Student: The target is lipoate--protein ligase: MMRTEWHDHDWQLIHAAPQSPSLHMALDDVLTHEVGAGHRKPTVRIWEWASPAVVIGRFQSLRNEVDAEAAQRHGIEVVRRISGGGAMFIEPGNTITYSIYAPLSLIKDMSFQQAYAFMDAWVIEALGGLGIKAWYQPLNDITSEGGKIAGAAQAHRGGAVLHHVTMAYDIDAAKMLDVLRIGREKLSDKGTTSAAKRVDPLRSQTGLPRAAVIERMIATFRRLHGLTDDTLRADELARAEALAQTRFGSATWLADVP

The starting binder is a nanobody, numbered sequentially along its chain: QVQLVESGGGLVQAGDSLRLSCAASGRTDSIAQMGWFRQAPGKERERVASIFTESGLTDYADSVKGRFTISRDNAKRTLYLQMNTLKPEDTAVYYCAADVYYGGIYWGQGTQVTVSS

Predicted starting complex, target first:
């Protein structure tokens, strides 16, 4: 396998209608496979969330990470993703979430830190264009002077890399603290001022509507690497819907690490 | 469909090294990643280290970074954990795990590591 560069690929953009949390988990799995198999060109997917969620990493303990009673009280769905890393609290409109699906050749011979820094470089440039001084902070973070803005995670399978990122646009810190057990302990120890900064880094730092931030991110990726508009195929969506029902929405998958 | 057998645990003193092994058998062609987890008494099972089977990319818990090394011998279908500079807080049952694409996580039976001060 020869290493490829960003410009060796015809990058596609998907920015689809809002999807359920379990369907987003399934779409990442399906599209990672489709790109790895060569059935789909390398793709950036910008997510829209239909409902609030807590997303835990592949190897996180469900009981250790999530207050199930609090999640139920707030109407928050708990889902598990295929990638590692930490828990995320999601409300529609309060985050900017995207996935990059690429052949493994793009990151060939890179270390963990090199691969993350490499795949985050475009969005760090986009943040700079929005007036935010940001940098890759090992192992998984994108950080600014105001604190952590985003977390990234990867999965490598089927000849592809999934690199996905959730960025804080505007977050309800009190609700997040109520639902996330480990986050609650860490934020409590560091004080509520730190939590407030991390909840609102993009809205307060840019003064822009969420849609405008997304448009500028898309423009940056297009300028750096090229980007052609695309859509989810009916067969991809049908497969993802089936997997959302049978796997990613199942109690068995969620409790793989109880 | 996948069977995992750990070995190499034992009682050691603080500062010592141990090497854990995990032999994988069965339908191993669909394993997306492998890892080592540990569970101390009264605590939940936590990830120690993991490795993607296709890329060889590794990741470590902060508490073991720089001291532990995960590696894999594809030909022998064996996962290793080299544990250096062991501390009493590393005392736990260590589990090998395989994340099987579309099949979930398969666990070994565990091997006890005890680090005395």
């Amino acid at each position: 396998m020869m290493r490829t560069e960003w410009h060796d690929h015809d990058w596609q953009l998907i920015h689809a209608a809002p999807q359920s949390p379990s369907l987003h988990m399934a779409l990442d799995d399906v599209l990672t496979h489709e790109v790895g198999a060569g059935h789909r060109k390398p793709t950036v997917r910008i997510w829209e969330w239909a409902s609030p969620a807590v997303v835990i990493g592949r190897f996180q303990s469900l009981r250790n990470e999530v207050d199930a009673e609090a999640a139920q009280r707030h109407g928050i769905e708990v889902v598990r993703r295929i990638s590692g890393g930490g828990a995320m609290f999601i409300e529609p409109g309060n985050t900017i979430t995207y996935s990059i699906y690429a052949p493994l050749s793009l990151i060939k011979d890179m270390s963990f830190q090199q691969a993350y820094a490499f795949m985050d470089a475009w969005v760090i440039e986009a943040l700079g264009g929005l007036g935010i001084k940001a940098w890759y902070q090992p192992l998984n973070d994108i950080t600014s002077e105001g604190g952590k803005i985003a977390g990234a995670a990867q999965a490598h399978r089927g000849g592809a890399v999934l690199h996905h990122v959730t960025m804080a646009y505007d977050i309800d810190a009190a609700k997040m603290l109520d639902v996330l057990r480990i986050g609650r302990e860490k934020l409590s120890d560091k004080g509520t001022t730190s939590a407030a900064k991390r909840v609102d880094p993009l809205r307060s730092q840019t003064g822009l509507p969420r849609a405008a931030v997304i448009e500028r991110m898309i423009a940056t990726f297009r300028r750096l690497h090229g980007l052609t508009d695309d859509t989810l195929r009916a067969d991809e969506l049908a497969r993802a819907e089936a997997l959302a029902q049978t796997r990613f929405g199942s109690a068995t998958w969620l409790a793989d690490v109880p | 469909q996948v069977q995992l057998v750990e070995s190499g645990g034992g009682l050691v003193q603080a500062g010592d090294s141990l090497r854990l092994s995990c032999a994988a058998s069965g339908r191993t062609d669909s394993i997306a990643q492998m890892g080592w987890f540990r569970q101390a008494p009264g605590k939940e099972r936590e990830r120690v280290a993991s490795i993607f089977t296709e890329s060889g990319l590794t990741d470590y818990a902060d508490s073991v970074k720089g001291r532990f090394t995960i590696s894999r011998d594809n030909a022998k279908r064996t996962l290793y954990l080299q544990m250096n500079t062991l501390k009493p807080e590393d005392t736990a049952v260590y589990y090998c795990a395989a994340d099987v694409y579309y099949g979930g996580i398969y666990w070994g039976q565990g091997t006890q590591v005890t680090v005395s001060s």

All structures and binding effects here are predicted from modelled interfaces, not measured.

In the first trial, how would the binder fare with I105->L?

Tutor: Likely better than the starting design. In this CDR3 position, isoleucine rests against the target's R58, F59 and D256. Leucine keeps R58 and D256 but leaves F59, while the binder's E44 gains contact with target S61. The differently branched side chain may fit better, though the contacts don't settle why. L105 carries forward.

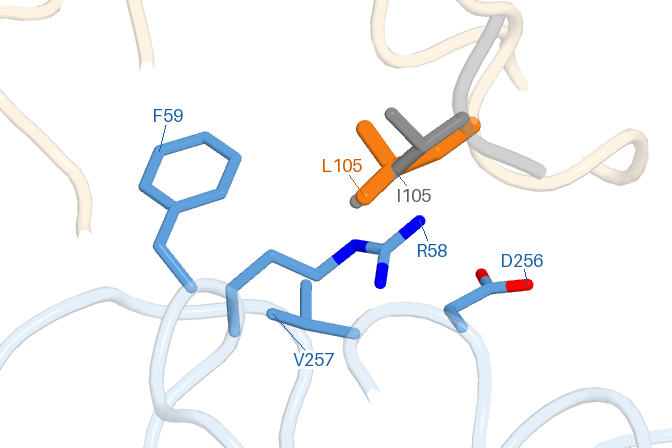
I105->L, with the old side chain gray, the new one orange, and target R58, F59 and D256 blue. In every panel, a dashed line is a polar contact in that particular model; the text follows the consensus of the predictions, so the two can differ.

Student: Do F52->Y and L105->T together weaken or strengthen the association?

Tutor: They are predicted to weaken it greatly. In CDR2, Y52 still lies against target A155 and H156 and adds a hydrogen bond to the Q154 backbone. T105 trades leucine's packing for hydrogen bonds to target R58 and D256, and binder D59 loses target F112. The new polar bonds may not repay the lost packing, but neither replacement is isolated.

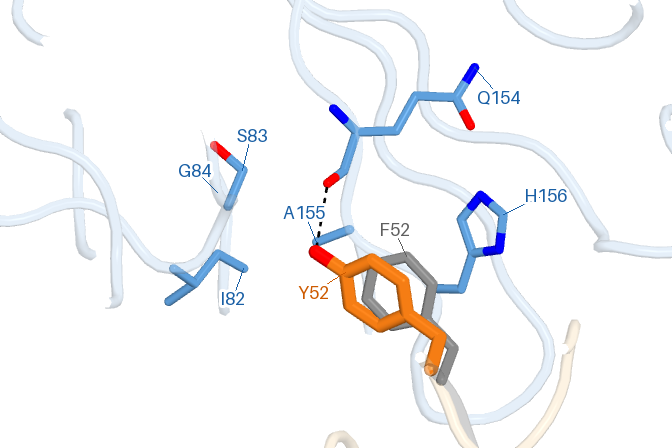
F52->Y beside target Q154, A155 and H156.

Student: Is a variant with S50->Y and F52->V stronger or weaker than the best design so far?

Tutor: Weaker, by prediction. In CDR2, Y50 keeps serine's contact with target F59 and also reaches G84. The smaller V52 holds target H156 but loses A155. Either replacement could be responsible.

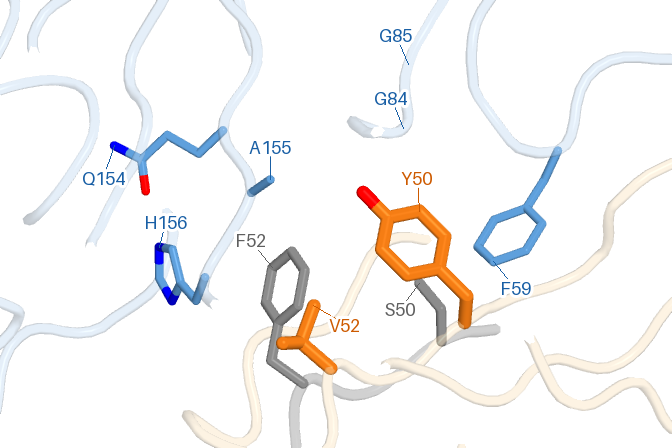
S50->Y and F52->V with target F59, G84, A155 and H156.

Student: How would the binder fare with S50->L and F52->N?

Tutor: Likely worse than the best design so far. L50 touches target F59 as serine does, while N52 exchanges aromatic packing against target A155 and H156 for a hydrogen bond to the H156 backbone. Binder R47 also loses target F59, and binder L57 loses H156.

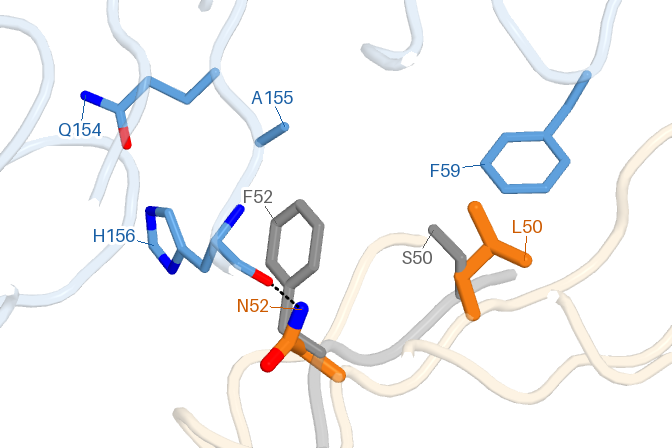
S50->L and F52->N near target F59, A155 and H156.

Student: Does D99->Q weaken or strengthen the association?

Tutor: It weakens predicted binding sharply. D99, in CDR3, forms salt bridges with target R58 and R157. The variant cannot be placed reliably, so its contacts are unknown, but neutral glutamine plausibly leaves both arginines without their charge partner.

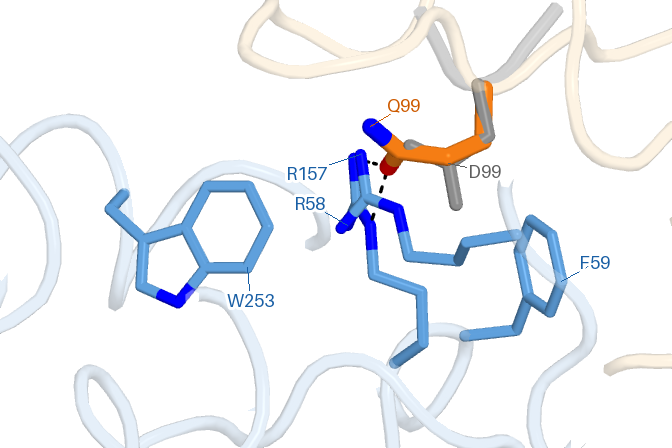
D99->Q with target R58, F59 and R157.

Student: Does S50->L alone make a stronger binder or a weaker one?

Tutor: A much weaker one is predicted. Position 50 still touches target F59, but the binder's framework suffers: R47 loses F59, and E44 loses its packing against target S61 and R63. Leucine may crowd this region. The drop is milder when F52->N accompanies it, suggesting that the two positions influence each other.

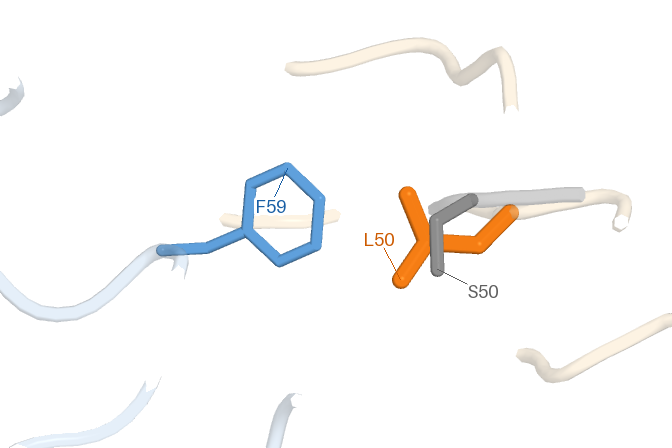
S50->L beside target F59.

Student: Were the binder to carry Q33->A and G104->Y, how would it fare?

Tutor: Likely worse than the best design so far. In CDR3, G104 only grazes the target, whereas tyrosine lies against its T252, W253 and D256. In CDR1, however, alanine gives up glutamine's contact with target F59. That loss, or the loss of glycine's flexibility, may outweigh the added surface.

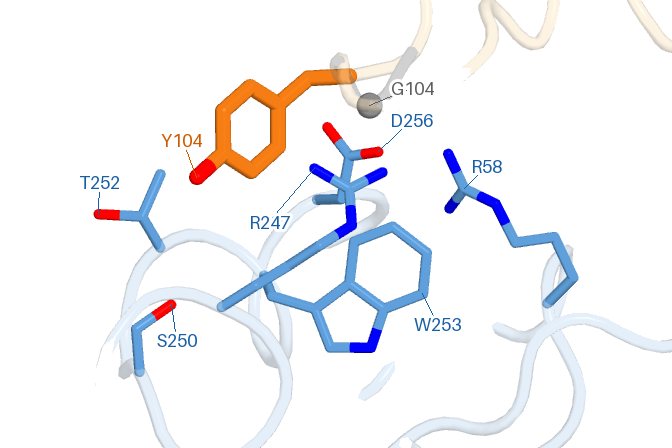
G104->Y with target T252, W253 and D256.

Student: Do S55->Y and L105->T strengthen the association or weaken it?

Tutor: They are expected to weaken it severely. S55, in CDR2, hydrogen-bonds to target H156, and L105 rests against target R58 and D256. No dependable arrangement emerges for the variant, so its contacts cannot explain the result. Both trials containing T105 so far fare badly, which casts suspicion on threonine without isolating it.

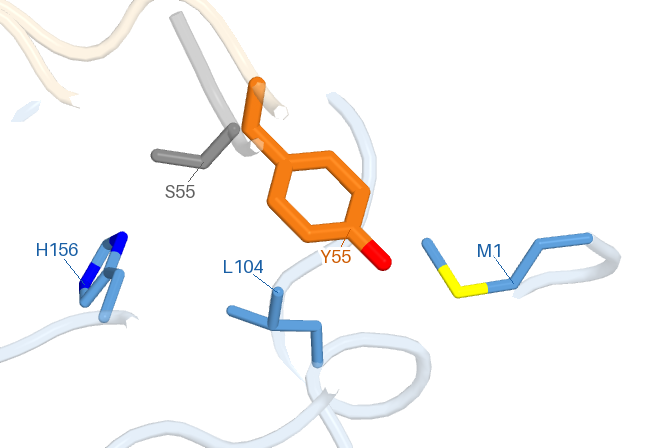
S55->Y, with the variant laid onto the earlier design's pose, near target L104 and H156.

Student: Which describes the variant with A32->G and F52->E, stronger or weaker?

Tutor: Far weaker, in the prediction. In CDR1, glycine loses alanine's contact with target R157. E52 gains a salt bridge to that arginine and keeps target A155, but loses H156. Charged groups are costly to pull out of water, so the bridge may be a poor exchange for the nonpolar contacts lost at both positions.

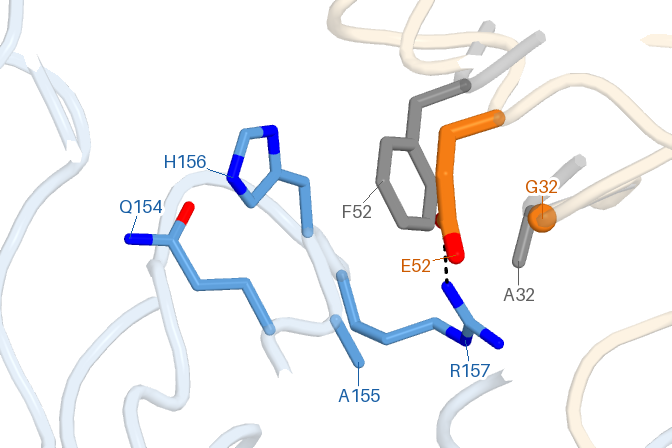
A32->G and F52->E with target A155, H156 and R157.

Student: How would Y101->E with L105->I compare with the best design so far?

Tutor: Likely far worse. Y101, in CDR3, lies against target R157 and hydrogen-bonds to the G158 backbone. Glutamate instead bonds to target H33 but sits near D29, where like charges probably repel. I105 regains target F59, yet undoes the earlier favorable replacement, so both may contribute.

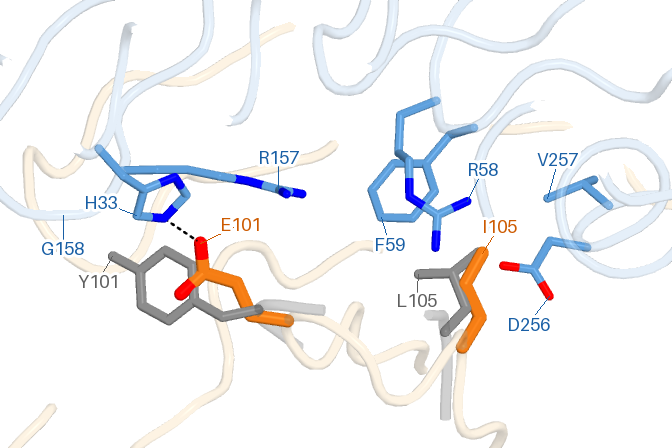
Y101->E and L105->I with target H33, R58, F59 and R157.

Student: Do L57->N and Y101->I weaken or strengthen the association?

Tutor: They are predicted to strengthen it. In CDR2, N57 keeps leucine's contacts with target S111, F112 and H156 and adds a hydrogen bond to the M110 backbone. I101 gives up tyrosine's hydrogen bond and only brushes target H33 and R157, while binder F52 gains F112. Adding a bond without sacrificing packing at 57 is a plausible benefit, though the credit cannot be divided. Both replacements carry forward alongside L105.

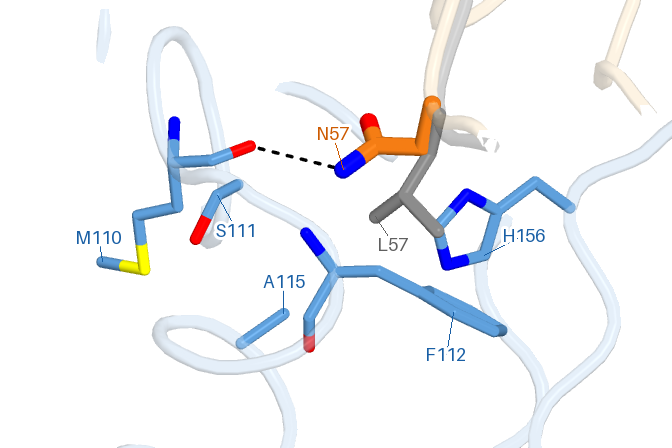
L57->N with target M110, S111, F112 and H156.

Student: Is the L105->W variant stronger or weaker than this new best design so far?

Tutor: Much weaker, as computed. Here L105 touches target R58, F59 and D256, and its backbone hydrogen-bonds to D256. Tryptophan may be too bulky for that space, but the variant's placement is too uncertain to tell.

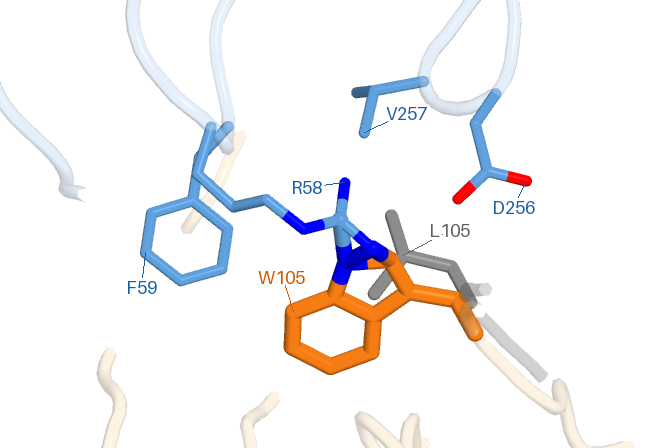
L105->W beside target R58, F59 and D256.

Student: How would the binder fare with F52->G and Y102->G?

Tutor: Likely far worse. G52 loses the ring's contacts with target F112, A155 and H156. Y102, in CDR3, rests against target D29 and L243 and bonds through its backbone to R247, whereas glycine merely grazes R247. The binder also shifts on the target, suggesting that one or both rings help seat it.

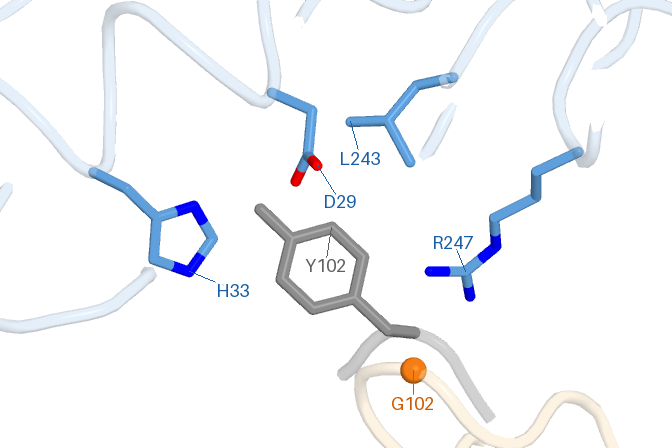
Y102->G with target D29, L243 and R247.

Student: Does A32->Q weaken or strengthen the association?

Tutor: It is predicted to weaken it. Glutamine keeps alanine's contact with target R157 and adds a hydrogen bond to it. However, binder D99 loses its salt bridge to R157, and binder E54 loses its packing against R157 and G158. The new bond seems to displace more valuable interactions.

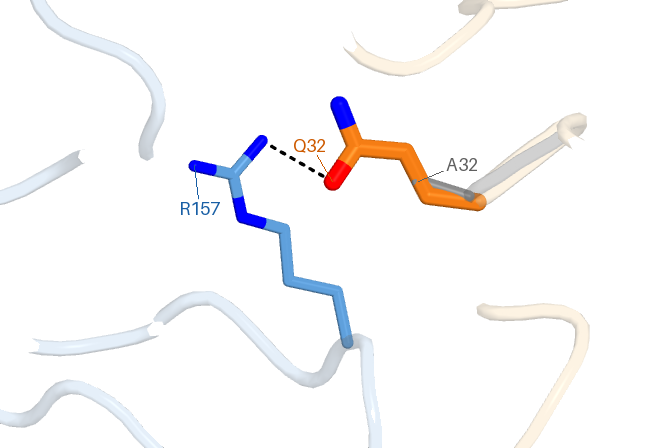
A32->Q beside target R157.

Student: Which design is best overall?

Tutor: The one carrying L57->N, Y101->I and I105->L, predicted to bind far better than the start, with a confidently modelled interface: QVQLVESGGGLVQAGDSLRLSCAASGRTDSIAQMGWFRQAPGKERERVASIFTESGNTDYADSVKGRFTISRDNAKRTLYLQMNTLKPEDTAVYYCAADVIYGGLYWGQGTQVTVSS

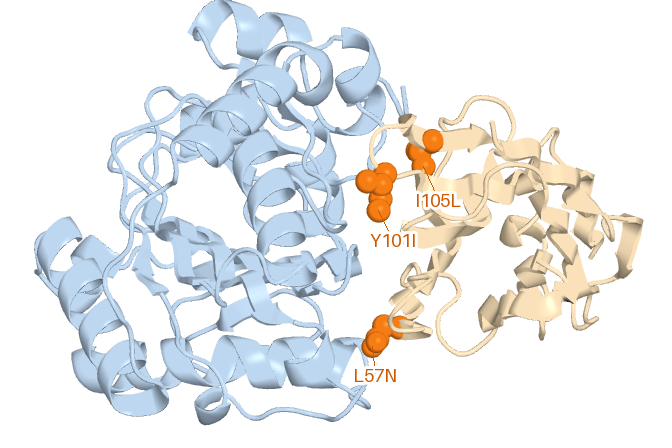
The final complex, with the target pale blue, the binder pale orange, and side chains that differ from the start as orange spheres.

Student: What does this target want from a binder?

Tutor: The predictions favor a negative charge at binder position 99, pairing with target R58 and R157, and a small alanine at 32 that leaves R157 available. They favor leucine at 105 over isoleucine or tryptophan. From paired replacements, and so less certainly, they favor phenylalanine at 52 against target F112, A155 and H156, tyrosine at 102, serine at 55, and asparagine at 57 together with isoleucine at 101.

The binder's Q33, F37 and R47 gather around target F59, its E44 pairs with target R63, and its E54 bonds to the backbone of target G158 and G159, though none of these is varied alone.

The predictions argue against bulk at binder position 50, a negative charge near target D29, and new hydrogen bonds that come at the expense of existing packing or salt bridges.